Side-chain swaps in an antibody Fv against a LexA family protein

The starting design was an antibody Fv modelled against a LexA family protein from Levilactobacillus, possibly a single domain of it, and it sat across a patch of helix and an adjoining loop. All structures and binding effects described here were computed, and none was tested by experiment.

Target sequence: MTNPNLIAVLAAVDRLIREHGYSPSVREIGELAGYTSSSMIYDRITALYEADCITYMPMQTRTIRVTSKGKRVLKEAEIHAN

Starting design: VH: QVQLVQSGAEVRKPGASVKVSCKASGDSSSLDIISWVRQAPGQGLEWMGGIVLSQSSTNYAQAFQGRVTITANESTSTAYMELSSLRSEDTAIYYCARGKKGTLTFDYWGAGTLVTVSS VL: DIQMTQSPSTLSASIGDRVTITCRASEGDGDEPAWYQQKPGKAPKLLIYKGSTLQSGAPSRFSGSGSGTDFTLTISSLQPDDFATYYCQQGEDTPVTFGGGTKLEIK

The predicted pose of the binder on its target:
């Protein structure tokens, strides 16, 4: 995965879970990732789910988790950014 | 292409329960949501709740919390809505509607099931 | 919960008219509405989603616009098939809420 918009959303999810100890809301992800549109955040979440980078339950709050694949994607993005 | 086929019209007395089915066919995603939306005669649309077929996870509108139960059978791609403690105000057409990929924008609708509650 | 206030409740117009229907959300959360058309005895039909995206199979004379809390459905040149009731909807968050509807009648 090389889409920077998807990587930014995935990084926001991972950071919020690490810092808070629980899954973020969609609005919290949008604020950290710099989005003002809920539909854009939901589109990114759907794309990350389809890429197997996260799991989540629609219509339920705070169910988003980063998968082992999602963590590898973030690690690879950090390496290439250097 | 998606089709949503609903069960037939129902007549009930006040205090009874009713269960309506909605079978989905055609293209699908594991995150598709089946919602139930009702419309009383001459009135607008009212969302009752929804279920993610692959997860059986649900969300209910507060007005129906405690009276509505939405379930699913993923192997038959069928959702069910059961409404208990029926009142005359529950007389309505009950639609099921599909939101694809975890959305609540309803691109396909069933034809509706008339539920009549009368003495 | 976001309330959707739709106006007018009834609109009389002639074939060929440009028609506008408005919908106002009680809160601006960046979530643009969907619009549905419903004919008597039929289920609603999706016309517009994400505020301005035309649903596949919907006529191009329908368009959606607006921002913040104020949104508009426009029919550029009214056709006989367009006499129906129209609903707006927010729905990215639960609970889903609909506007009260606009009945579009022949003048």
């Amino acid at each position: 995965m090389t889409n920077p918009n998807l990587i930014a959303v995935l990084a926001a999810v991972d950071r919020l879970i690490r810092e808070h100890g629980y899954s973020p809301s969609v609005r919290e992800i949008g604020e950290l990732a710099g989005y003002t549109s809920s539909s854009m955040i939901y589109d990114r979440i759907t794309a990350l789910y389809e890429a197997d980078c996260i799991t989540y339950m629609p219509m339920q709050t705070r169910t988003i988790r980063v998968t082992s694949k999602g963590k590898r994607v973030l690690k690879e993005a950090e390496i290439h950014a250097n | 292409q998606v089709q949503l086929v609903q069960s037939g019209a129902e007549v009930r007395k006040p205090g009874a329960s009713v269960k309506v089915s909605c079978k989905a066919s055609g293209d699908s995603s594991s995150l598709d949501i089946i919602s139930w939306v009702r419309q009383a005669p001459g009135q607008g649309l009212e969302w009752m709740g929804g279920i993610v077929l692959s997860q059986s996870s649900t969300n209910y509108a507060q007005a129906f919390q405690g009276r509505v139960t939405i379930t699913a059978n993923e192997s038959t791609s069928t959702a069910y809505m059961e409404l208990s403690s029926l009142r005359s105000e529950d007389t309505a057409i009950y639609y099921c509607a599909r939101g694809k990929k975890g959305t609540l924008t309803f691109d396909y609708w069933g034809a509706g099931t008339l539920v009549t509650v009368s003495s | 919960d976001i309330q959707m206030t739709q106006s007018p409740s009834t609109l009389s117009a002639s074939i060929g008219d440009r028609v506008t229907i408005t919908c106002r959300a009680s809160e601006g959360d960046g979530d643009e509405p969907a619009w549905y058309q419903q004919k008597p005895g039929k289920a609603p039909k999706l016309l517009i989603y994400k505020g301005s995206t035309l649903q596949s199979g919907a006529p191009s004379r329908f368009s959606g616009s607006g921002s913040g809390t104020d949104f508009t459905l426009t029919i550029s040149s009214l056709q006989p098939d367009d006499f129906a009731t129209y609903y707006c909807q927010q729905g990215e968050d639960t609970p889903v809420t609909f506007g009260g509807g606009t009945k579009l009648e022949i003048k």

Binder residues carry H: for the heavy chain or L: for the light chain and are numbered sequentially along each, without an antibody numbering scheme. Residues with no prefix belong to the target.

The heavy chain made most of the starting contacts. H:Leu31 lay against Tyr49, Tyr56 and Pro58, while H:Ile33 and H:Val52 also touched Pro58. Met59 was surrounded by H:Ile33, H:Asn59, H:Leu104 and L:Thr94. In CDR-H2, H:Gln55 and H:Asn59 hydrogen-bonded to the backbone of Tyr56 and Met59 respectively, and the backbone of H:Thr58 bonded to Gln60. On the helical side, H:Lys101 formed a salt bridge with Glu50, and L:Lys50 with Asp43. This design was the running best until a mutant surpassed it.

H:p.Gly102Gln appeared, in the model, to impair binding severely. This CDR-H3 glycine had just grazed Tyr56 and Pro58, and the mutant could not be placed on the target with confidence. Glycine fits tight spaces and allows unusual backbone angles, and glutamine may have sacrificed either advantage. The swap was dropped.

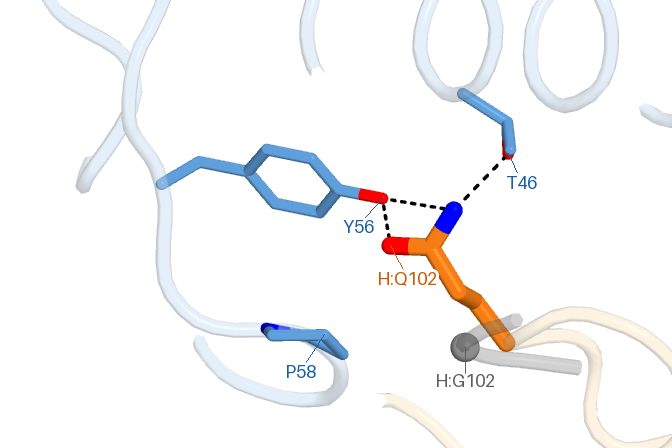
H:p.Gly102Gln near target Thr46, Tyr56 and Pro58, with the old side chain in gray, the new one in orange and target residues in blue. Throughout, dashed lines are the polar contacts of just the one model drawn; the text counts only contacts that most of the models share.

The H:p.Ile51Phe mutant's predicted grip was far looser than that of the running best. The CDR-H2 isoleucine had only brushed Met59, and no reliable pose emerged with phenylalanine. So faint a contact explains little, though a bulky ring might have disturbed the loop's own packing. Isoleucine stayed.

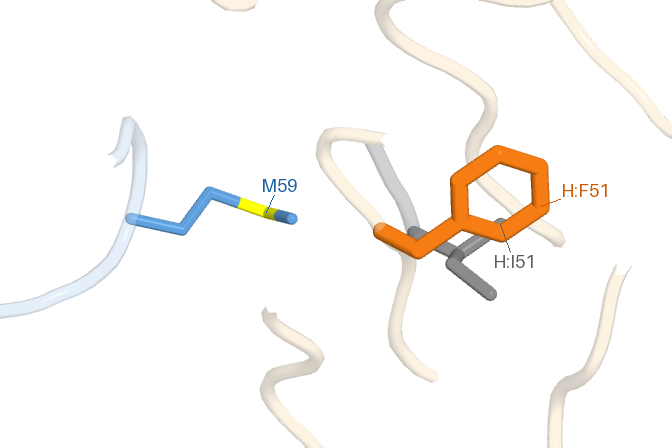
H:p.Ile51Phe beside target Met59, with the mutant laid onto the earlier pose.

The predicted effect of L:p.Lys50Tyr was stronger binding. This CDR-L2 position gave up its salt bridge with Asp43, and the ring settled against Ser38, Ser39 and Tyr42. Elsewhere, H:Ser30 gained side-chain and backbone hydrogen bonds to Glu50, and H:Lys101 came against Asp43. The broader contact and the accompanying adjustments seemed to outweigh the lost charge pair. This mutant became the running best.

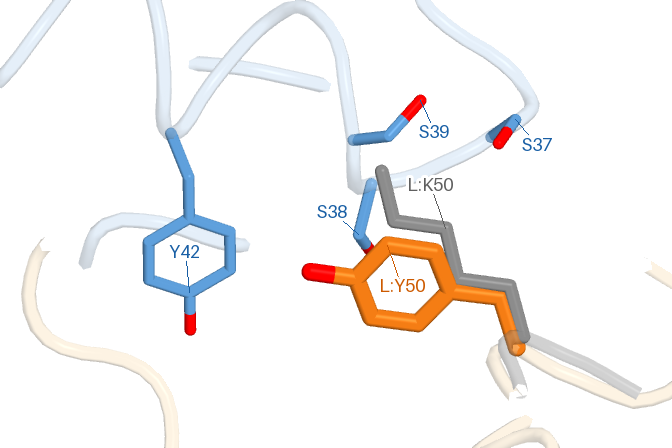
L:p.Lys50Tyr among target Ser37, Ser38, Ser39 and Tyr42, with the old binder laid onto the new pose.

Following H:p.Ser30Asn + L:p.Glu92Asp, the complex showed greatly impaired binding in the prediction. H:Ser30 in CDR-H1 had touched Tyr49 and bonded to Glu50, while L:Glu92 in CDR-L3 had leaned on Tyr42 and hydrogen-bonded to it. The mutant had no dependable pose. Asparagine is larger than serine and aspartate shorter than glutamate, so either could have misplaced a polar group. Neither could be blamed individually, and both were discarded.

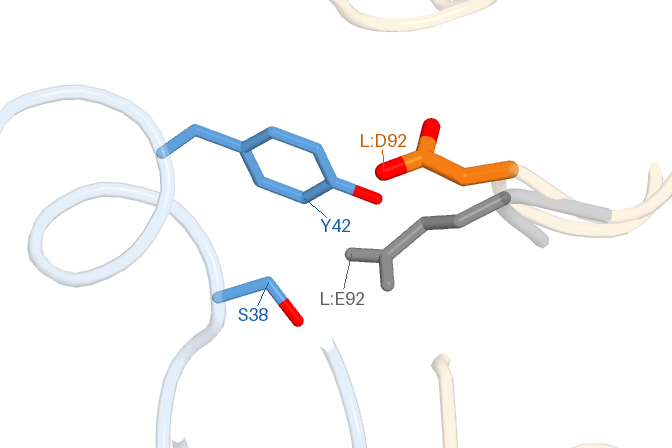
The L:p.Glu92Asp swap near target Ser38 and Tyr42, with the mutant laid onto the earlier pose.

In the H:p.Ser30Phe + H:p.Ile33Trp mutant, the binder's computed hold was much weaker. Phenylalanine removed the hydroxyl that had bonded to Glu50, and tryptophan put a large ring where isoleucine had fitted against Pro58 and Met59. The model found no convincing placement. Lost hydrogen bonding and crowding were both plausible, but the pair did not separate them, and it was set aside.

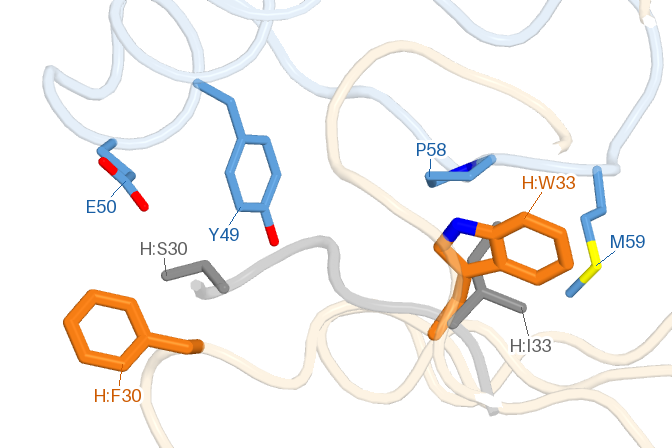
H:p.Ser30Phe + H:p.Ile33Trp near target Tyr49, Glu50, Pro58 and Met59, with the mutant laid onto the earlier pose.

For L:p.Tyr50Leu, the prediction was that binding worsened sharply. Leucine still reached Ser38 and Tyr42 but no longer Ser39. Farther away, H:Gln55 lost contact with Met57, and H:Thr58 lost its backbone bond to Gln60. A purely hydrocarbon side chain may have been a poor neighbour for the polar serines, with consequences across the interface. Tyrosine remained in the running best.

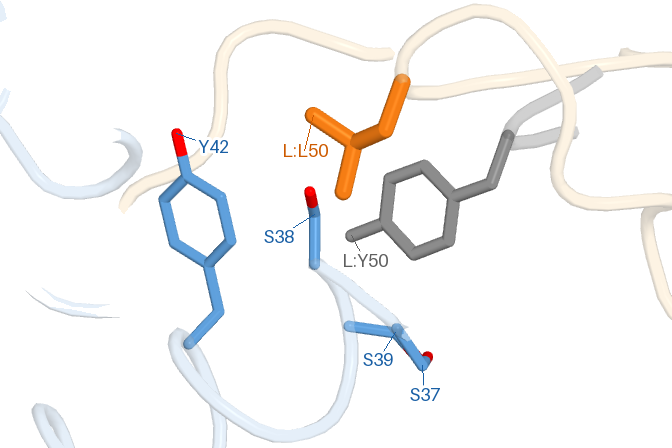
L:p.Tyr50Leu beside target Ser37, Ser38, Ser39 and Tyr42.

H:p.Thr103Arg appeared, in the model, to improve binding. The CDR-H3 threonine had touched Tyr42, and the longer arginine kept that contact while extending to Ser39. H:Ile33 slipped off Pro58. Arginine offers a long flank and a polar tip, which probably suited this mixed aromatic and polar surface, although no salt bridge was seen. The swap joined L:Tyr50 in the running best.

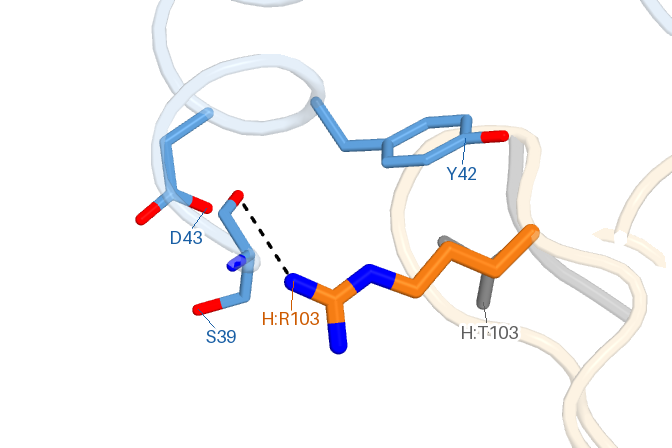
H:p.Thr103Arg near target Ser39, Tyr42 and Asp43.

The H:p.Thr58Arg mutant's grip was predicted to be much looser. The CDR-H2 threonine had bonded to Gln60 through its backbone, and with arginine the pose became uncertain. Arginine has the same backbone atoms, but a side chain can influence where they lie, and the branched threonine may have helped to position them. The swap was not kept.

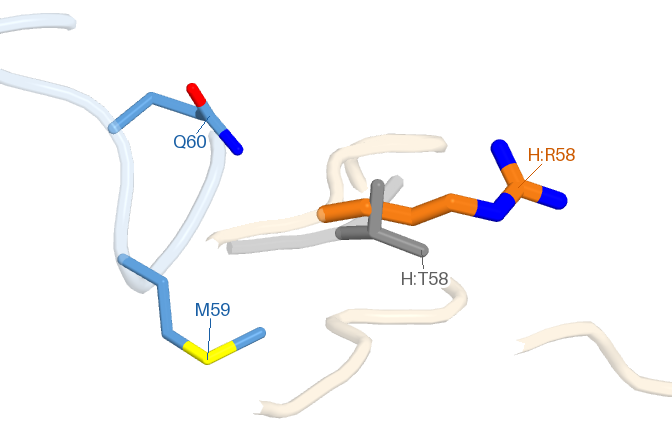
H:p.Thr58Arg near target Met59 and Gln60, with the mutant laid onto the earlier pose.

The expected effect of H:p.Lys101Asn was binding neither appreciably stronger nor weaker. In the running best, this CDR-H3 lysine touched Thr46 and now formed its salt bridge with Asp43. Asparagine hydrogen-bonded to Asp43 instead and touched both Tyr42 and Thr46. L:Glu92 regained a hydrogen bond to Tyr42, while L:Asp31 lost a salt bridge with Arg27. Gains and losses apparently balanced, and the running best was unchanged.

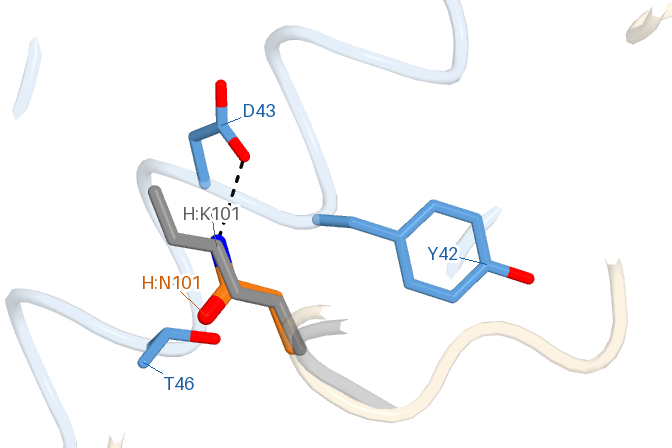
H:p.Lys101Asn among target Tyr42, Asp43 and Thr46.

Following H:p.Val52Ile, the modelled complex showed heavily impaired binding. The CDR-H2 valine had rested on Pro58, and the isoleucine mutant gave no trustworthy pose. The swap added only a methylene group, which suggested very little spare room against the rigid proline ring. Valine was retained.

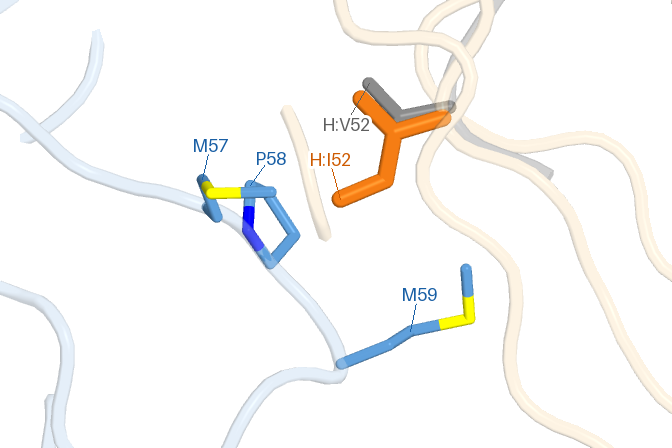
H:p.Val52Ile near target Met57, Pro58 and Met59, with the mutant laid onto the earlier pose.

In the H:p.Asp107Tyr mutant, the predicted hold was far weaker. Neither residue at this CDR-H3 position touched the target consistently, yet the salt bridge between L:Asp31 and Arg27 disappeared. The contacts did not account for so large an effect, though the aspartate might have supported the shape of its loop. The swap was rejected.

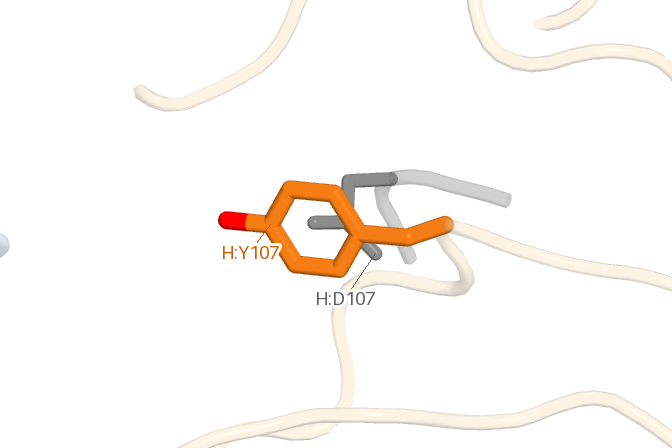
H:p.Asp107Tyr, with no target residue close enough to be drawn.

With L:p.Thr94Gly, the computed verdict was that binding worsened. The CDR-L3 threonine had formed part of the wall around Met59, whereas glycine made no lasting contact. H:Ser30 also drew away from Tyr49. Removing the side chain presumably left the methionine less well enclosed, and threonine stayed.

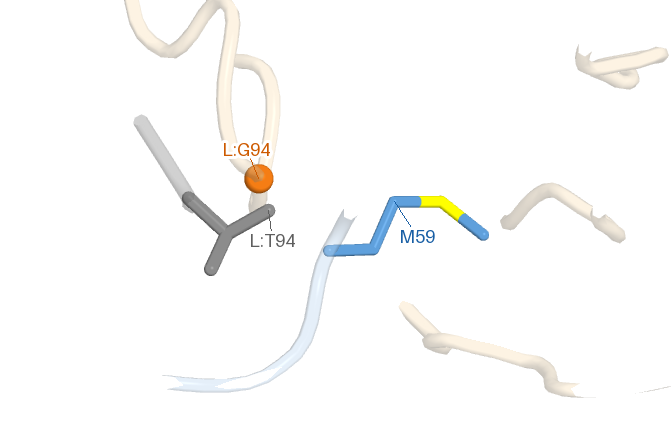
L:p.Thr94Gly beside target Met59.

H:p.Ser56Gly + H:p.Lys101Asn appeared, in the model, to improve binding. Position H:56 in CDR-H2 had no persistent target contact before or after. H:Asn101 again traded the Asp43 salt bridge for a hydrogen bond and touched Tyr42 and Thr46, and the backbone of L:Gly30 gained a bond to Arg27. Since asparagine alone had made little difference, glycine seemed to contribute, perhaps by easing a turn. It was never tried alone, so the gain may have required both. Both entered the running best.

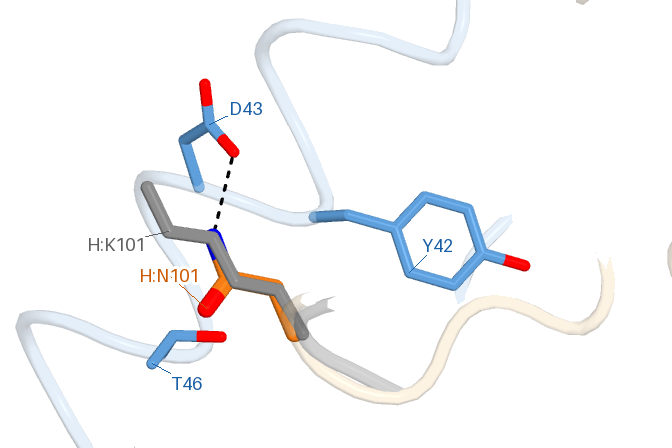
The H:p.Lys101Asn swap of this pair, among target Tyr42, Asp43 and Thr46.

The H:p.Ser30Tyr mutant's modelled grip was looser than before. Tyrosine still lay against Tyr49 and Glu50, but the side-chain and backbone hydrogen bonds to Glu50 were gone. Together with the paired swaps to asparagine and phenylalanine, this suggested that the site preferred a small residue with its hydroxyl close to the backbone. Serine was kept.

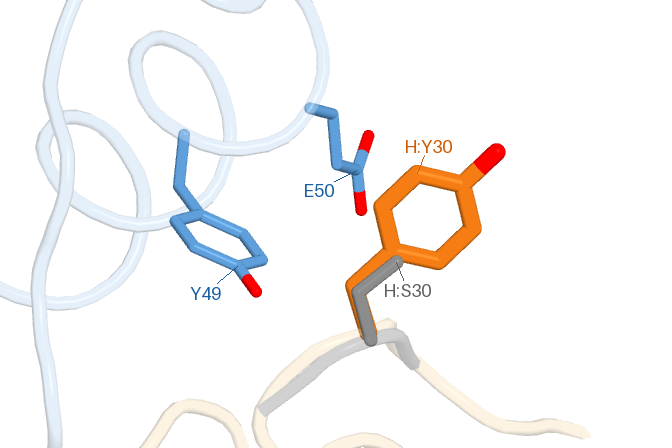
H:p.Ser30Tyr beside target Tyr49 and Glu50.

The predicted effect of H:p.Ser57Trp was little change in binding. The CDR-H2 serine had only skimmed the loop from Met57 to Gln60, while tryptophan pressed against Tyr56, Met57 and Pro58. However, H:Ser30 lost its packing against Tyr49 and Glu50, and H:Gln55 lost a hydrogen bond it had acquired to Tyr49. The new surface seemed to come at its neighbours' expense, and the swap was not carried forward.

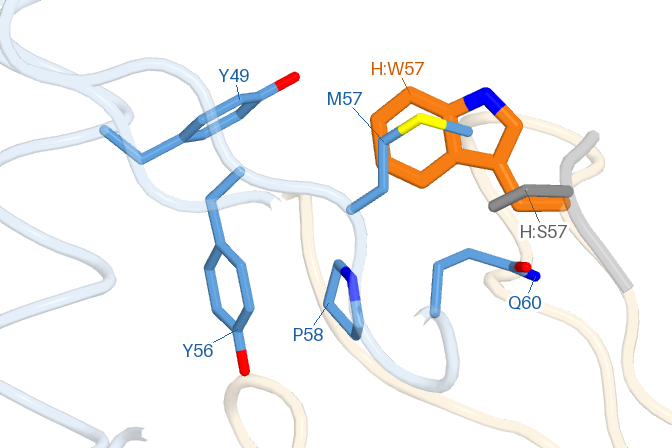
H:p.Ser57Trp near target Tyr49, Tyr56, Met57, Pro58 and Gln60.

Following H:p.Leu31Phe, the complex showed much poorer predicted binding. Like the CDR-H1 leucine it replaced, phenylalanine touched Thr46, Tyr49, Tyr56 and Pro58. Yet the hydrogen bonds from H:Gln55 to Tyr49 and from L:Gly30 to Arg27 were lost. The larger, flatter side chain may have propped the partners apart, so touching the same residues did not mean fitting them equally well. Leucine stayed.

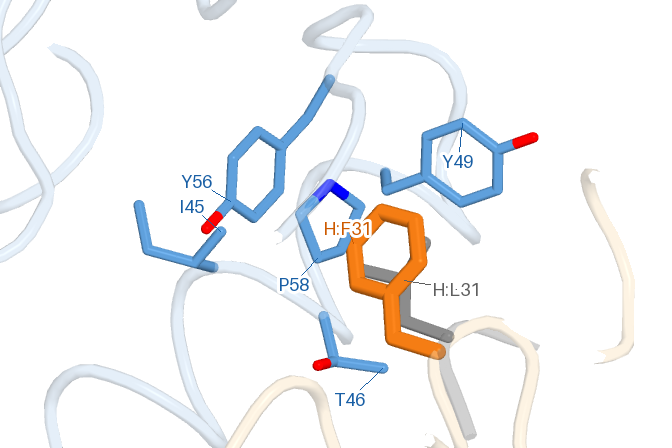
H:p.Leu31Phe among target Ile45, Thr46, Tyr49, Tyr56 and Pro58.

In the L:p.Tyr50Asp mutant, the binder's expected hold was stronger. Tyrosine had by then rested on Ser38 and Ser39. Aspartate kept the Ser38 contact and hydrogen-bonded to the backbone of Ser39, while H:Arg103 gained contact with Ser38. These serines begin a helix, where exposed backbone amides often welcome a carboxylate. A preference for an oxygen-bearing side chain would fit tyrosine outdoing lysine, leucine faring poorly and aspartate improving on tyrosine. This mutant became the running best.

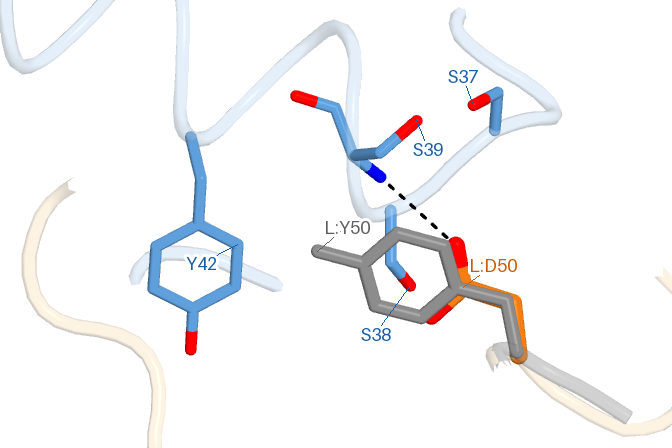
L:p.Tyr50Asp beside target Ser37, Ser38, Ser39 and Tyr42.

That design was the best overall. Relative to the start, it carried H:p.Ser56Gly + H:p.Lys101Asn + H:p.Thr103Arg + L:p.Lys50Asp. It was predicted to bind far better, with a confidently modelled interface.

Final design: VH: QVQLVQSGAEVRKPGASVKVSCKASGDSSSLDIISWVRQAPGQGLEWMGGIVLSQGSTNYAQAFQGRVTITANESTSTAYMELSSLRSEDTAIYYCARGKNGRLTFDYWGAGTLVTVSS VL: DIQMTQSPSTLSASIGDRVTITCRASEGDGDEPAWYQQKPGKAPKLLIYDGSTLQSGAPSRFSGSGSGTDFTLTISSLQPDDFATYYCQQGEDTPVTFGGGTKLEIK

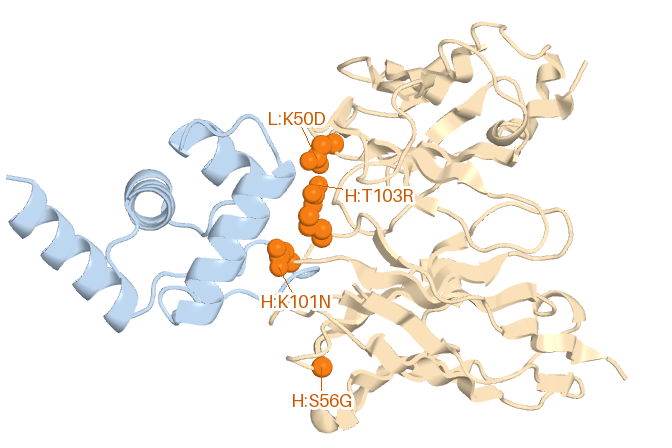
The whole final complex, with the target in pale blue, the binder in pale orange and side chains that differ from the start as orange spheres.

Along the target's loop, the predictions favored a close fit of modest side chains: leucine at H:31 against Thr46, Tyr49, Tyr56 and Pro58, valine at H:52 on Pro58, and H:Ile33, H:Leu104 and L:Thr94 around Met59. H:Gln55, H:Thr58 and H:Asn59 supplied the hydrogen bonds to that loop.

On the helices, they favored well-placed polar groups: serine at H:30 for Glu50, aspartate at L:50 for the Ser39 backbone, and arginine at H:103 across Ser38, Ser39 and Tyr42. Asparagine at H:101 served Asp43, with a predicted gain only alongside glycine at H:56. L:Glu92 covered Tyr42, while L:Asp31 and the backbone of L:Asp29 met Arg27.

The predictions disfavored added bulk at H:30, H:31, H:51, H:52, H:58 and H:102, leucine at L:50, removal of the L:94 side chain, and tyrosine at H:107, even though that position lay off the interface. For this target, they favored snug packing and well-aimed hydrogen bonds over larger rings or keeping every salt bridge.